Our target is a Hymenobacter gamma-glutamylcyclotransferase AIG2-like domain-containing protein, or possibly one domain of it: MLGHLQFRALSPDEQTAYVFIYGTYLAQRYELEYGINLYHLDTFFCEVWVCQVQSEVVRLRSFTSRQPLLPYAALVRLPAL

We start from this antibody Fv, numbered sequentially along each chain: VH: QVQLVQSGAEVKKPGSSVKVSCKASGGSLSEYLISWVRQAPGQGLEWMGSIVNIIGIINYAQKFQGRVTITADESTSTAYMELSSLRSEDTAVYYCARALNKPDTHWGQGTLVTVSS VL: DIQMTQSPSSVSASVGDRVTITCRASQGIYIALNWYQQKPGKAPKLLIYAASHLQSGVPSRFSGSGSGTDFTLTISSLQPEDFATYYCQQAYILYTFGQGTKVEIK

Co-folded model of the target and the binder:
Amino acid sequence: MLGHLQFRALSPDEQTAYVFIYGTYLAQRYELEYGINLYHLDTFFCEVWVCQVQSEVVRLRSFTSRQPLLPYAALVRLPAL
Amino acid sequence: QVQLVQSGAEVKKPGSSVKVSCKASGGSLSEYLISWVRQAPGQGLEWMGSIVNIIGIINYAQKFQGRVTITADESTSTAYMELSSLRSEDTAVYYCARALNKPDTHWGQGTLVTVSS
Amino acid sequence: DIQMTQSPSSVSASVGDRVTITCRASQGIYIALNWYQQKPGKAPKLLIYAASHLQSGVPSRFSGSGSGTDFTLTISSLQPEDFATYYCQQAYILYTFGQGTKVEIK
């Protein structure tokens, strides 16, 4: 399993593949025309942003902090931050 | 190696509830996806729900939303699945699985739940 | 929930035959698809993850391909021990299974 810095060094296409090989789906949210899927990758999290009109991945946002998890708080109990 | 040991077979009446346990030996459940999958006699595998306890995220299949409750107890390394309002079509073998989506997937031995009228 | 549709429901084939099983997702799931083998009375066994990655200890006659909505499991030369039921399972959003394909060896 890659650490967060090693993961961020991958190209966007490599990051997307890595997420679908090793990631654990946690939750989904929506923002405007984007569907946003949250995955857990051992020591960090990654959001995969998908344009719902074109069905394309447009952004990956990886993070180790808990603050970006706040939009998901209404869905689940979050661990202590 | 991790082993998942499930509670024993149960016979239940329609309208009642069943709670199946899944205990991990040689490993932890709290950091992993723990999934519940059932299989009715002669039928296919049906994902019911999953929990990632350390993150506190629980997901249920739409079909079971409202009838299934999945919990985990980190102190005993045990996950639970409770299915309420049982009917005859809930007769199945119920499996727990750790890391269902990953190469190191482990399955419990299965628990037969029979719902007889 | 994403529905997974397998075909065929069953196949009867001889040792040495090439067997192809398909799985279709109700929406795009990229490569987030696993294949399982289940023998009677046993828990399922992971064969392939991420559409095409062979699990450790699985014979090389098993292969997977596809992305998006259409996926294929191929057994290049069927062996007697390959008698089993095969399931696809998506892991893109939640963890739904296909209905299964029973492979019977003549």

At the site, the light chain covers the target's helical Phe20 and Ile21 and strand residues Tyr25, Asn37 and Tyr39, while the heavy chain meets target Thr24 and Leu26. Every structure and effect on binding here is a computed estimate, not a measurement. Each variant is built on, and compared with, the best design so far, our parent sequence.

The light-chain Tyr92His variant is predicted to be a far weaker binder. In CDR-L3, the tyrosine lies against target Phe20 and hydrogen-bonds to target Asn37 and, through its backbone, Tyr39. Histidine yields no reliable pose, so we can only infer that its smaller, more polar ring fits poorly.

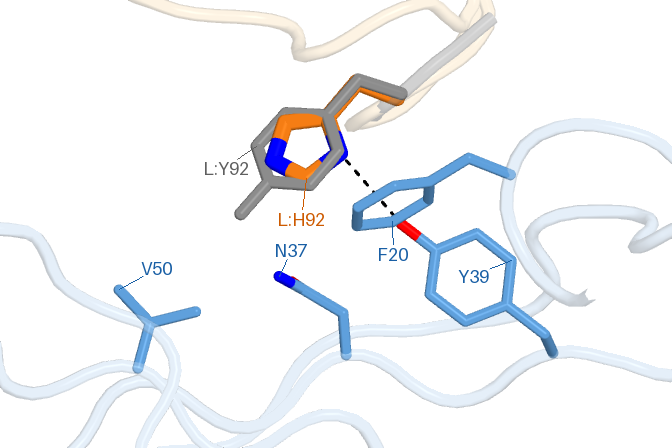
Light-chain Tyr92His, with the old side chain gray, the new one orange, and target Phe20, Asn37 and Tyr39 blue. Only one of the repeated predictions is pictured each time, with dashes for its possible hydrogen bonds; a bond that most other predictions lack is treated as absent in the text.

The modelled effect of light-chain Ala50Ile/Ile93Met/Leu94Phe on binding is a reduction. Light-chain Ile50 reaches target Phe20, Met93 trades target Asn37 for Gln28, and Phe94 stays on target Tyr25, while light-chain His53 loses target Ile21. The added bulk may fit badly, but we cannot single out one swap.

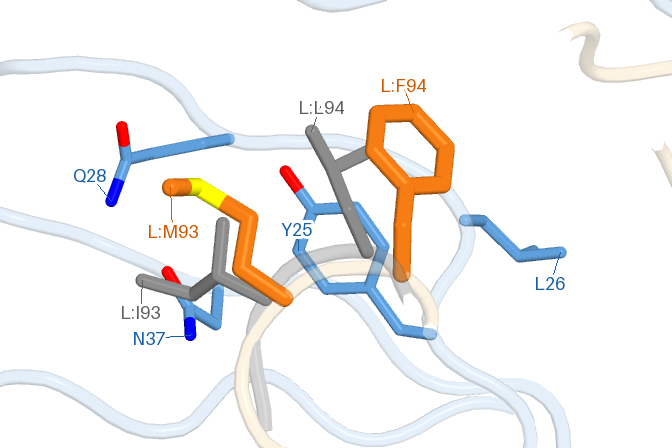
Light-chain Ile93Met/Leu94Phe with target Tyr25, Gln28 and Asn37.

Our calculations indicate that heavy-chain Leu33Met with light-chain Tyr95Arg strongly disfavors complex formation. The leucine rests on target Thr24, and the tyrosine hydrogen-bonds to the backbone of target Tyr25. With these flexible replacements the antibody cannot be placed reliably, and either could be responsible.

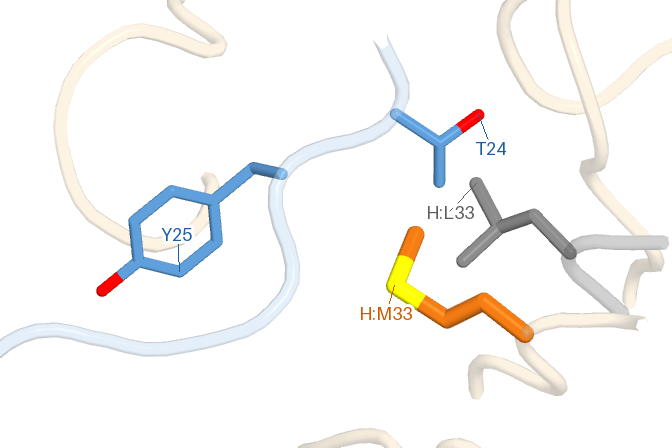
Heavy-chain Leu33Met with target Thr24 and Tyr25.

For heavy-chain Ile58Gly, the model gives essentially unaltered binding. This CDR-H2 isoleucine only grazes target Val76, and glycine makes no lasting contact, so the side chain seems dispensable. We keep the parent sequence.

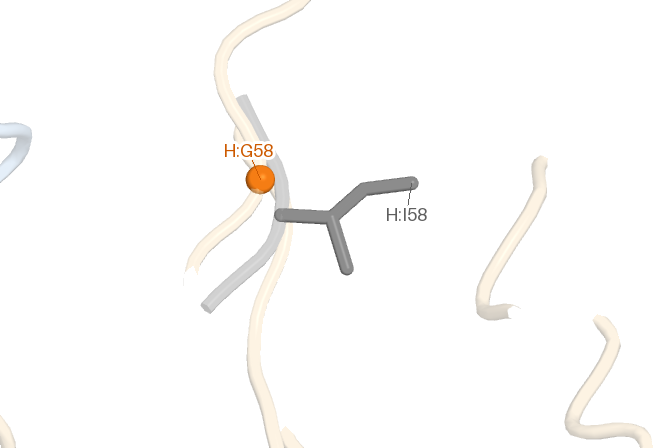
Heavy-chain Ile58Gly, with no target residue near enough to draw.

Predicted binding after light-chain Tyr92Phe/Leu94Gly is weaker. Phenylalanine stays on target Phe20 but lacks the hydroxyl to bond with target Asn37, and glycine gives up most of leucine's contact with target Tyr25. The pose also shifts, and either loss might matter.

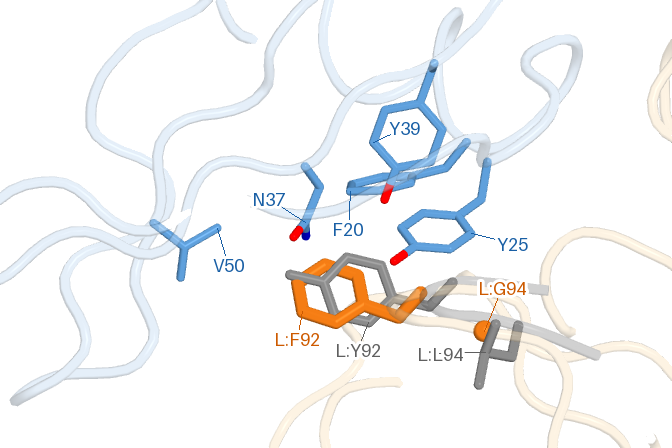
Light-chain Tyr92Phe/Leu94Gly with target Phe20, Tyr25 and Asn37.

The variant combining heavy-chain Val52His and light-chain Ile31Val/Tyr92Arg is computed to be a much weaker binder. Histidine keeps target Leu26 and adds a hydrogen bond to target His40. However, light-chain Val31 leaves target Phe20, and the arginine loses the bond to target Asn37 while bringing charge to a hydrophobic patch, plausibly outweighing that gain.

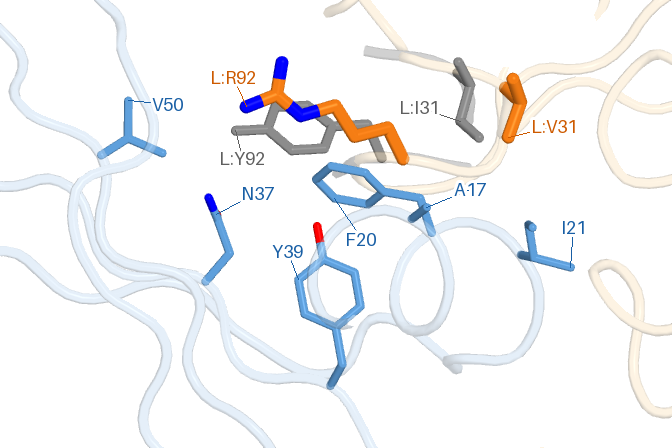
Light-chain Ile31Val/Tyr92Arg with target Phe20, Ile21 and Asn37.

The expected effect of heavy-chain Asn101Asp is a reduction in binding. This CDR-H3 asparagine hydrogen-bonds to target Thr24 and the backbone of target Gly23, whereas aspartate merely brushes them. Replacing an amide that can donate hydrogen bonds with a charged acceptor is the likely cost.

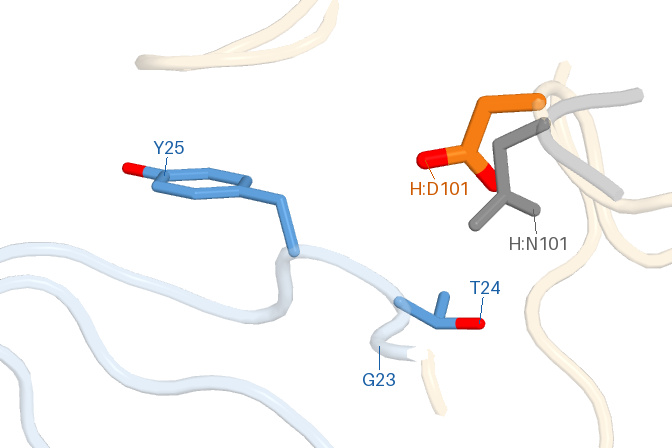
Heavy-chain Asn101Asp with target Gly23, Thr24 and Tyr25.

Our calculations indicate that light-chain Ile31Leu/Ile93Phe disfavors complex formation. Light-chain position 31 moves from target Phe20 to Ile21, and the phenylalanine exchanges target Asn37 for Gln28. The pose changes, perhaps to accommodate the ring, and heavy-chain Ile55 leaves target Leu26, His40 and Phe45 for Leu69.

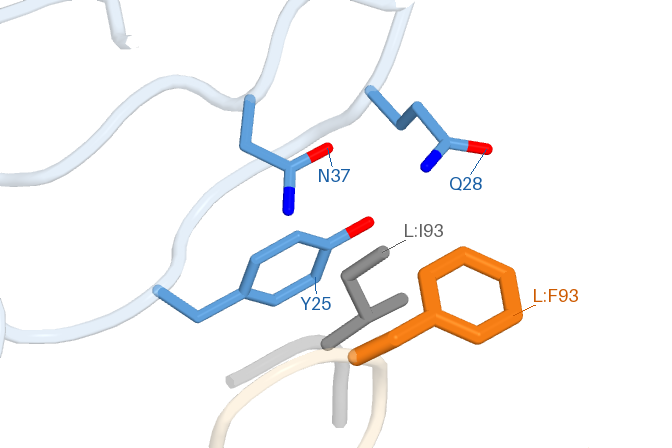
Light-chain Ile93Phe with target Tyr25, Gln28 and Asn37.

For heavy-chain Ile54Asp with light-chain Ile93Ala, the model gives improved binding, and this becomes the parent sequence. Heavy-chain Ile54 skims target Pro79, whereas aspartate skims the oppositely charged target Arg66. Alanine keeps target Tyr25 but releases Asn37, which light-chain Tyr92 now bonds through its backbone instead of its side chain. Either charge attraction or reduced crowding could explain the gain.

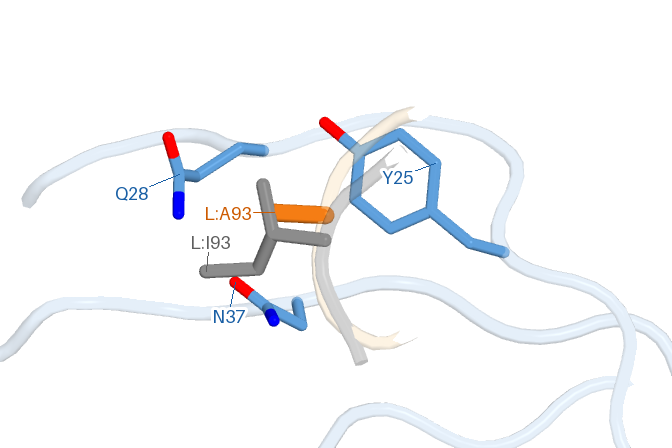
Light-chain Ile93Ala with target Tyr25, Gln28 and Asn37.

Computed binding after light-chain Tyr30Trp is stronger. In CDR-L1, tyrosine contacts target Phe20 and Val57 and hydrogen-bonds to the backbone of target Ser55. Tryptophan gives up that bond but extends the packing to target Val50, Ser55 and Glu56, so broad coverage appears to be worth more here. We carry it forward.

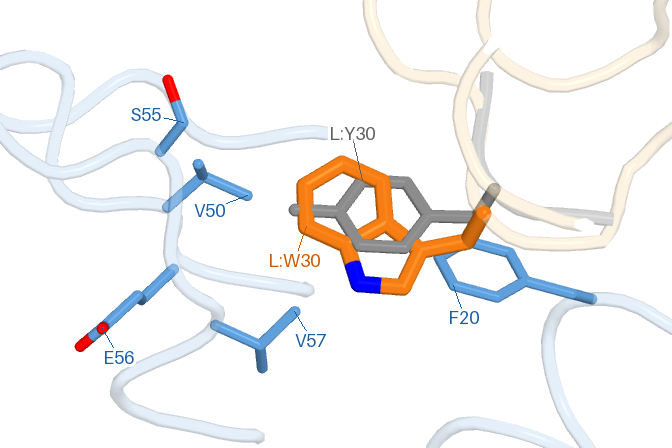
Light-chain Tyr30Trp with target Phe20, Val50, Ser55, Glu56 and Val57.

The light-chain Leu94Val variant is predicted to be a roughly equivalent binder. Valine sits against target Tyr25 as leucine does, suggesting the extra length adds little. The parent sequence stands.

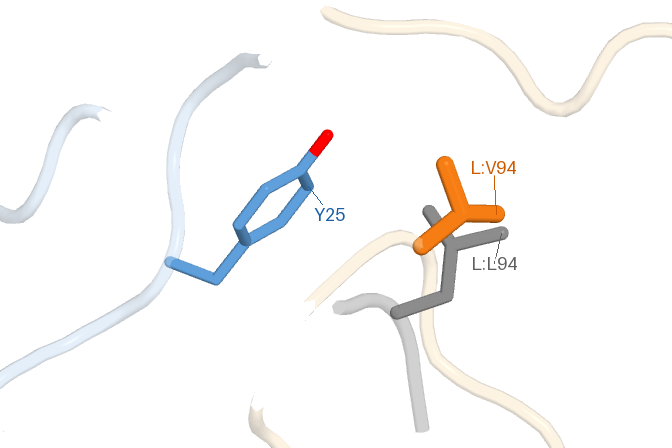
Light-chain Leu94Val with target Tyr25.

The modelled effect of heavy-chain Ile55Leu with light-chain Tyr92Phe/Leu94Gly is an improvement in binding, and all three swaps enter the parent sequence. The new leucine keeps target Phe45 but drops Leu26 and His40, while heavy-chain Asp54 gains a salt bridge to target Arg66. Phenylalanine preserves tyrosine's contacts, and glycine scarcely meets target Tyr25.

Why does this light-chain pair fare differently now? Perhaps because the hydroxyl's bond to target Asn37 is already gone, or because the heavy-chain swap compensates.

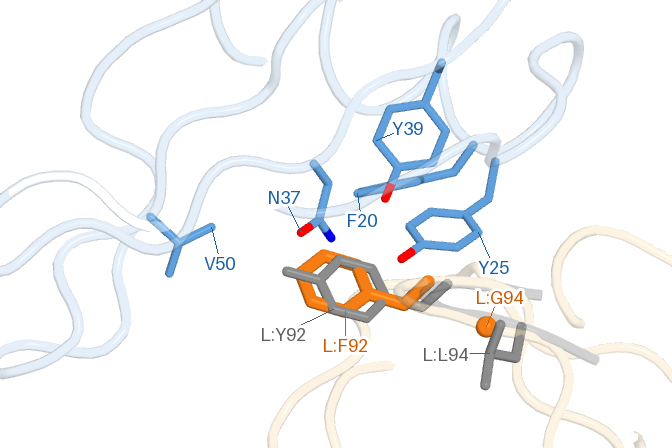
Light-chain Tyr92Phe/Leu94Gly with target Phe20, Tyr25 and Asn37.

Our calculations indicate that heavy-chain Val52Ile is about neutral toward complex formation. Isoleucine firms up a glancing contact with target Leu26, but the salt bridge to target Arg66 disappears. These changes may cancel, and we retain valine.

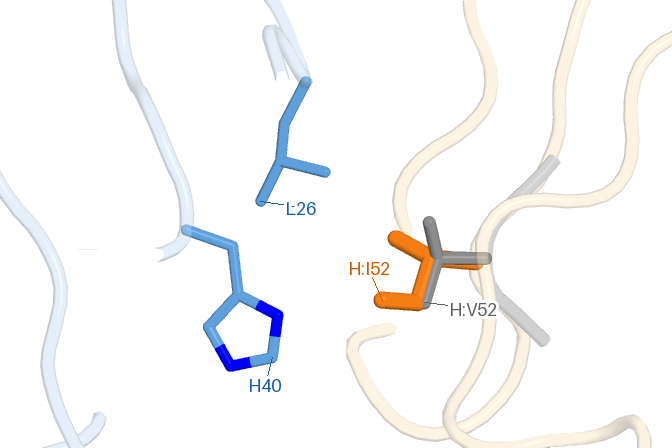
Heavy-chain Val52Ile with target Leu26 and His40.

For heavy-chain Asn53Tyr with light-chain Phe92Leu, the model gives severely impaired binding. Heavy-chain position 53 has no persistent target contact either way. Leucine keeps target Phe20 and Tyr39 but loses both packing and the backbone bond with target Asn37, making the missing ring the likelier cause.

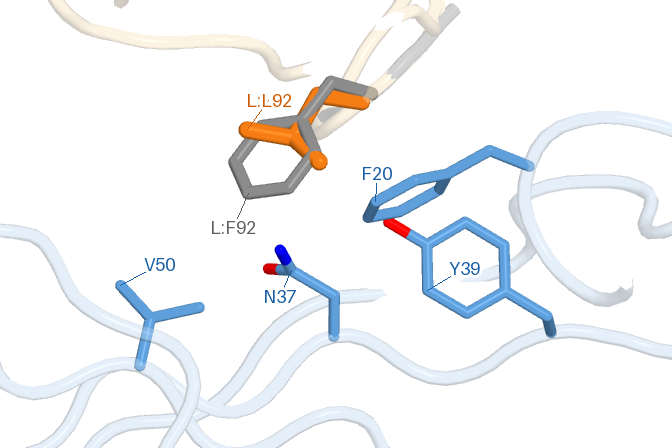
Light-chain Phe92Leu with target Phe20, Asn37 and Tyr39.

Expected binding after heavy-chain Asp54Arg/Ile58Pro/Lys102Arg is far weaker. From previously unengaged positions, heavy-chain Pro58 reaches target Val76 and heavy-chain Arg102 bonds to the backbone of target Tyr22. But heavy-chain Arg54 puts positive charge beside target Arg66, and turning a salt bridge into repulsion probably dominates.

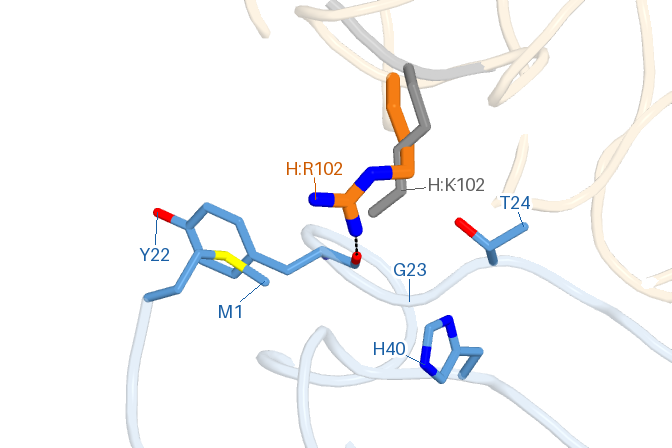
Heavy-chain Lys102Arg with target Tyr22, Gly23 and Thr24.

The variant pairing heavy-chain Asn101Leu with light-chain Ile31Trp is predicted to be a weaker binder, so the parent sequence stays. The asparagine by now only grazes target Thr24, while leucine meets target His40 and Asp42, polar company for a hydrocarbon. Tryptophan trades target Ile21 for Ala17, and light-chain Ala32 loses target Phe20, possibly through crowding. Either swap could account for the result.

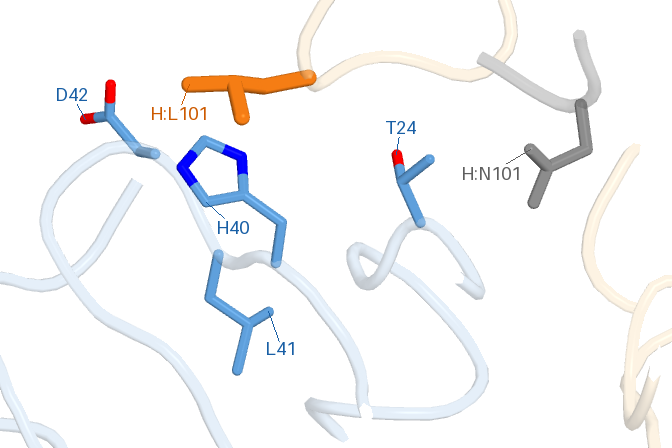
Heavy-chain Asn101Leu, the old binder overlaid on the new pose, with target Thr24, His40 and Asp42.

Our best design, predicted to bind far better than the start, carries heavy-chain Ile54Asp/Ile55Leu and light-chain Tyr30Trp/Tyr92Phe/Ile93Ala/Leu94Gly: VH: QVQLVQSGAEVKKPGSSVKVSCKASGGSLSEYLISWVRQAPGQGLEWMGSIVNDLGIINYAQKFQGRVTITADESTSTAYMELSSLRSEDTAVYYCARALNKPDTHWGQGTLVTVSS VL: DIQMTQSPSSVSASVGDRVTITCRASQGIWIALNWYQQKPGKAPKLLIYAASHLQSGVPSRFSGSGSGTDFTLTISSLQPEDFATYYCQQAFAGYTFGQGTKVEIK

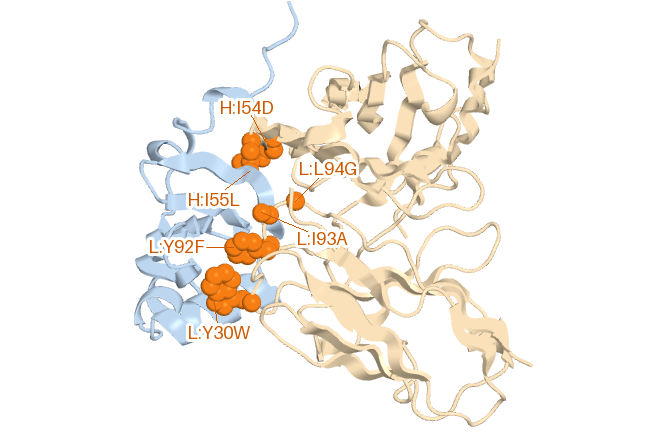
The final complex, target pale blue and binder pale orange, with changed side chains as orange spheres.

So what does this target want? The predictions favor hydrophobic cover around its Phe20 and Ile21. On the light chain, that means Trp30, the only gain traced to a single swap, supported by Ile31, Ala32, Ala50 and His53. Light-chain position 92 does best with phenylalanine or tyrosine, its backbone bonding to target Asn37 and Tyr39. Beside target Tyr25, the favored arrangement is a small light-chain residue 93 with light-chain Tyr95 retained. On the heavy chain, it is an acidic residue 54 facing target Arg66, with aliphatic Leu33, Leu55 and Ile57 against target Thr24, Phe45 and Leu26 respectively.

The predictions argue against light-chain His92 and heavy-chain Asp101, each tested alone. Less certainly, since the swaps come in combinations, they disfavor arginine at heavy-chain 54 or light-chain 92 and 95, leucine at light-chain 92, bulk at light-chain 93, and replacing light-chain Ile31.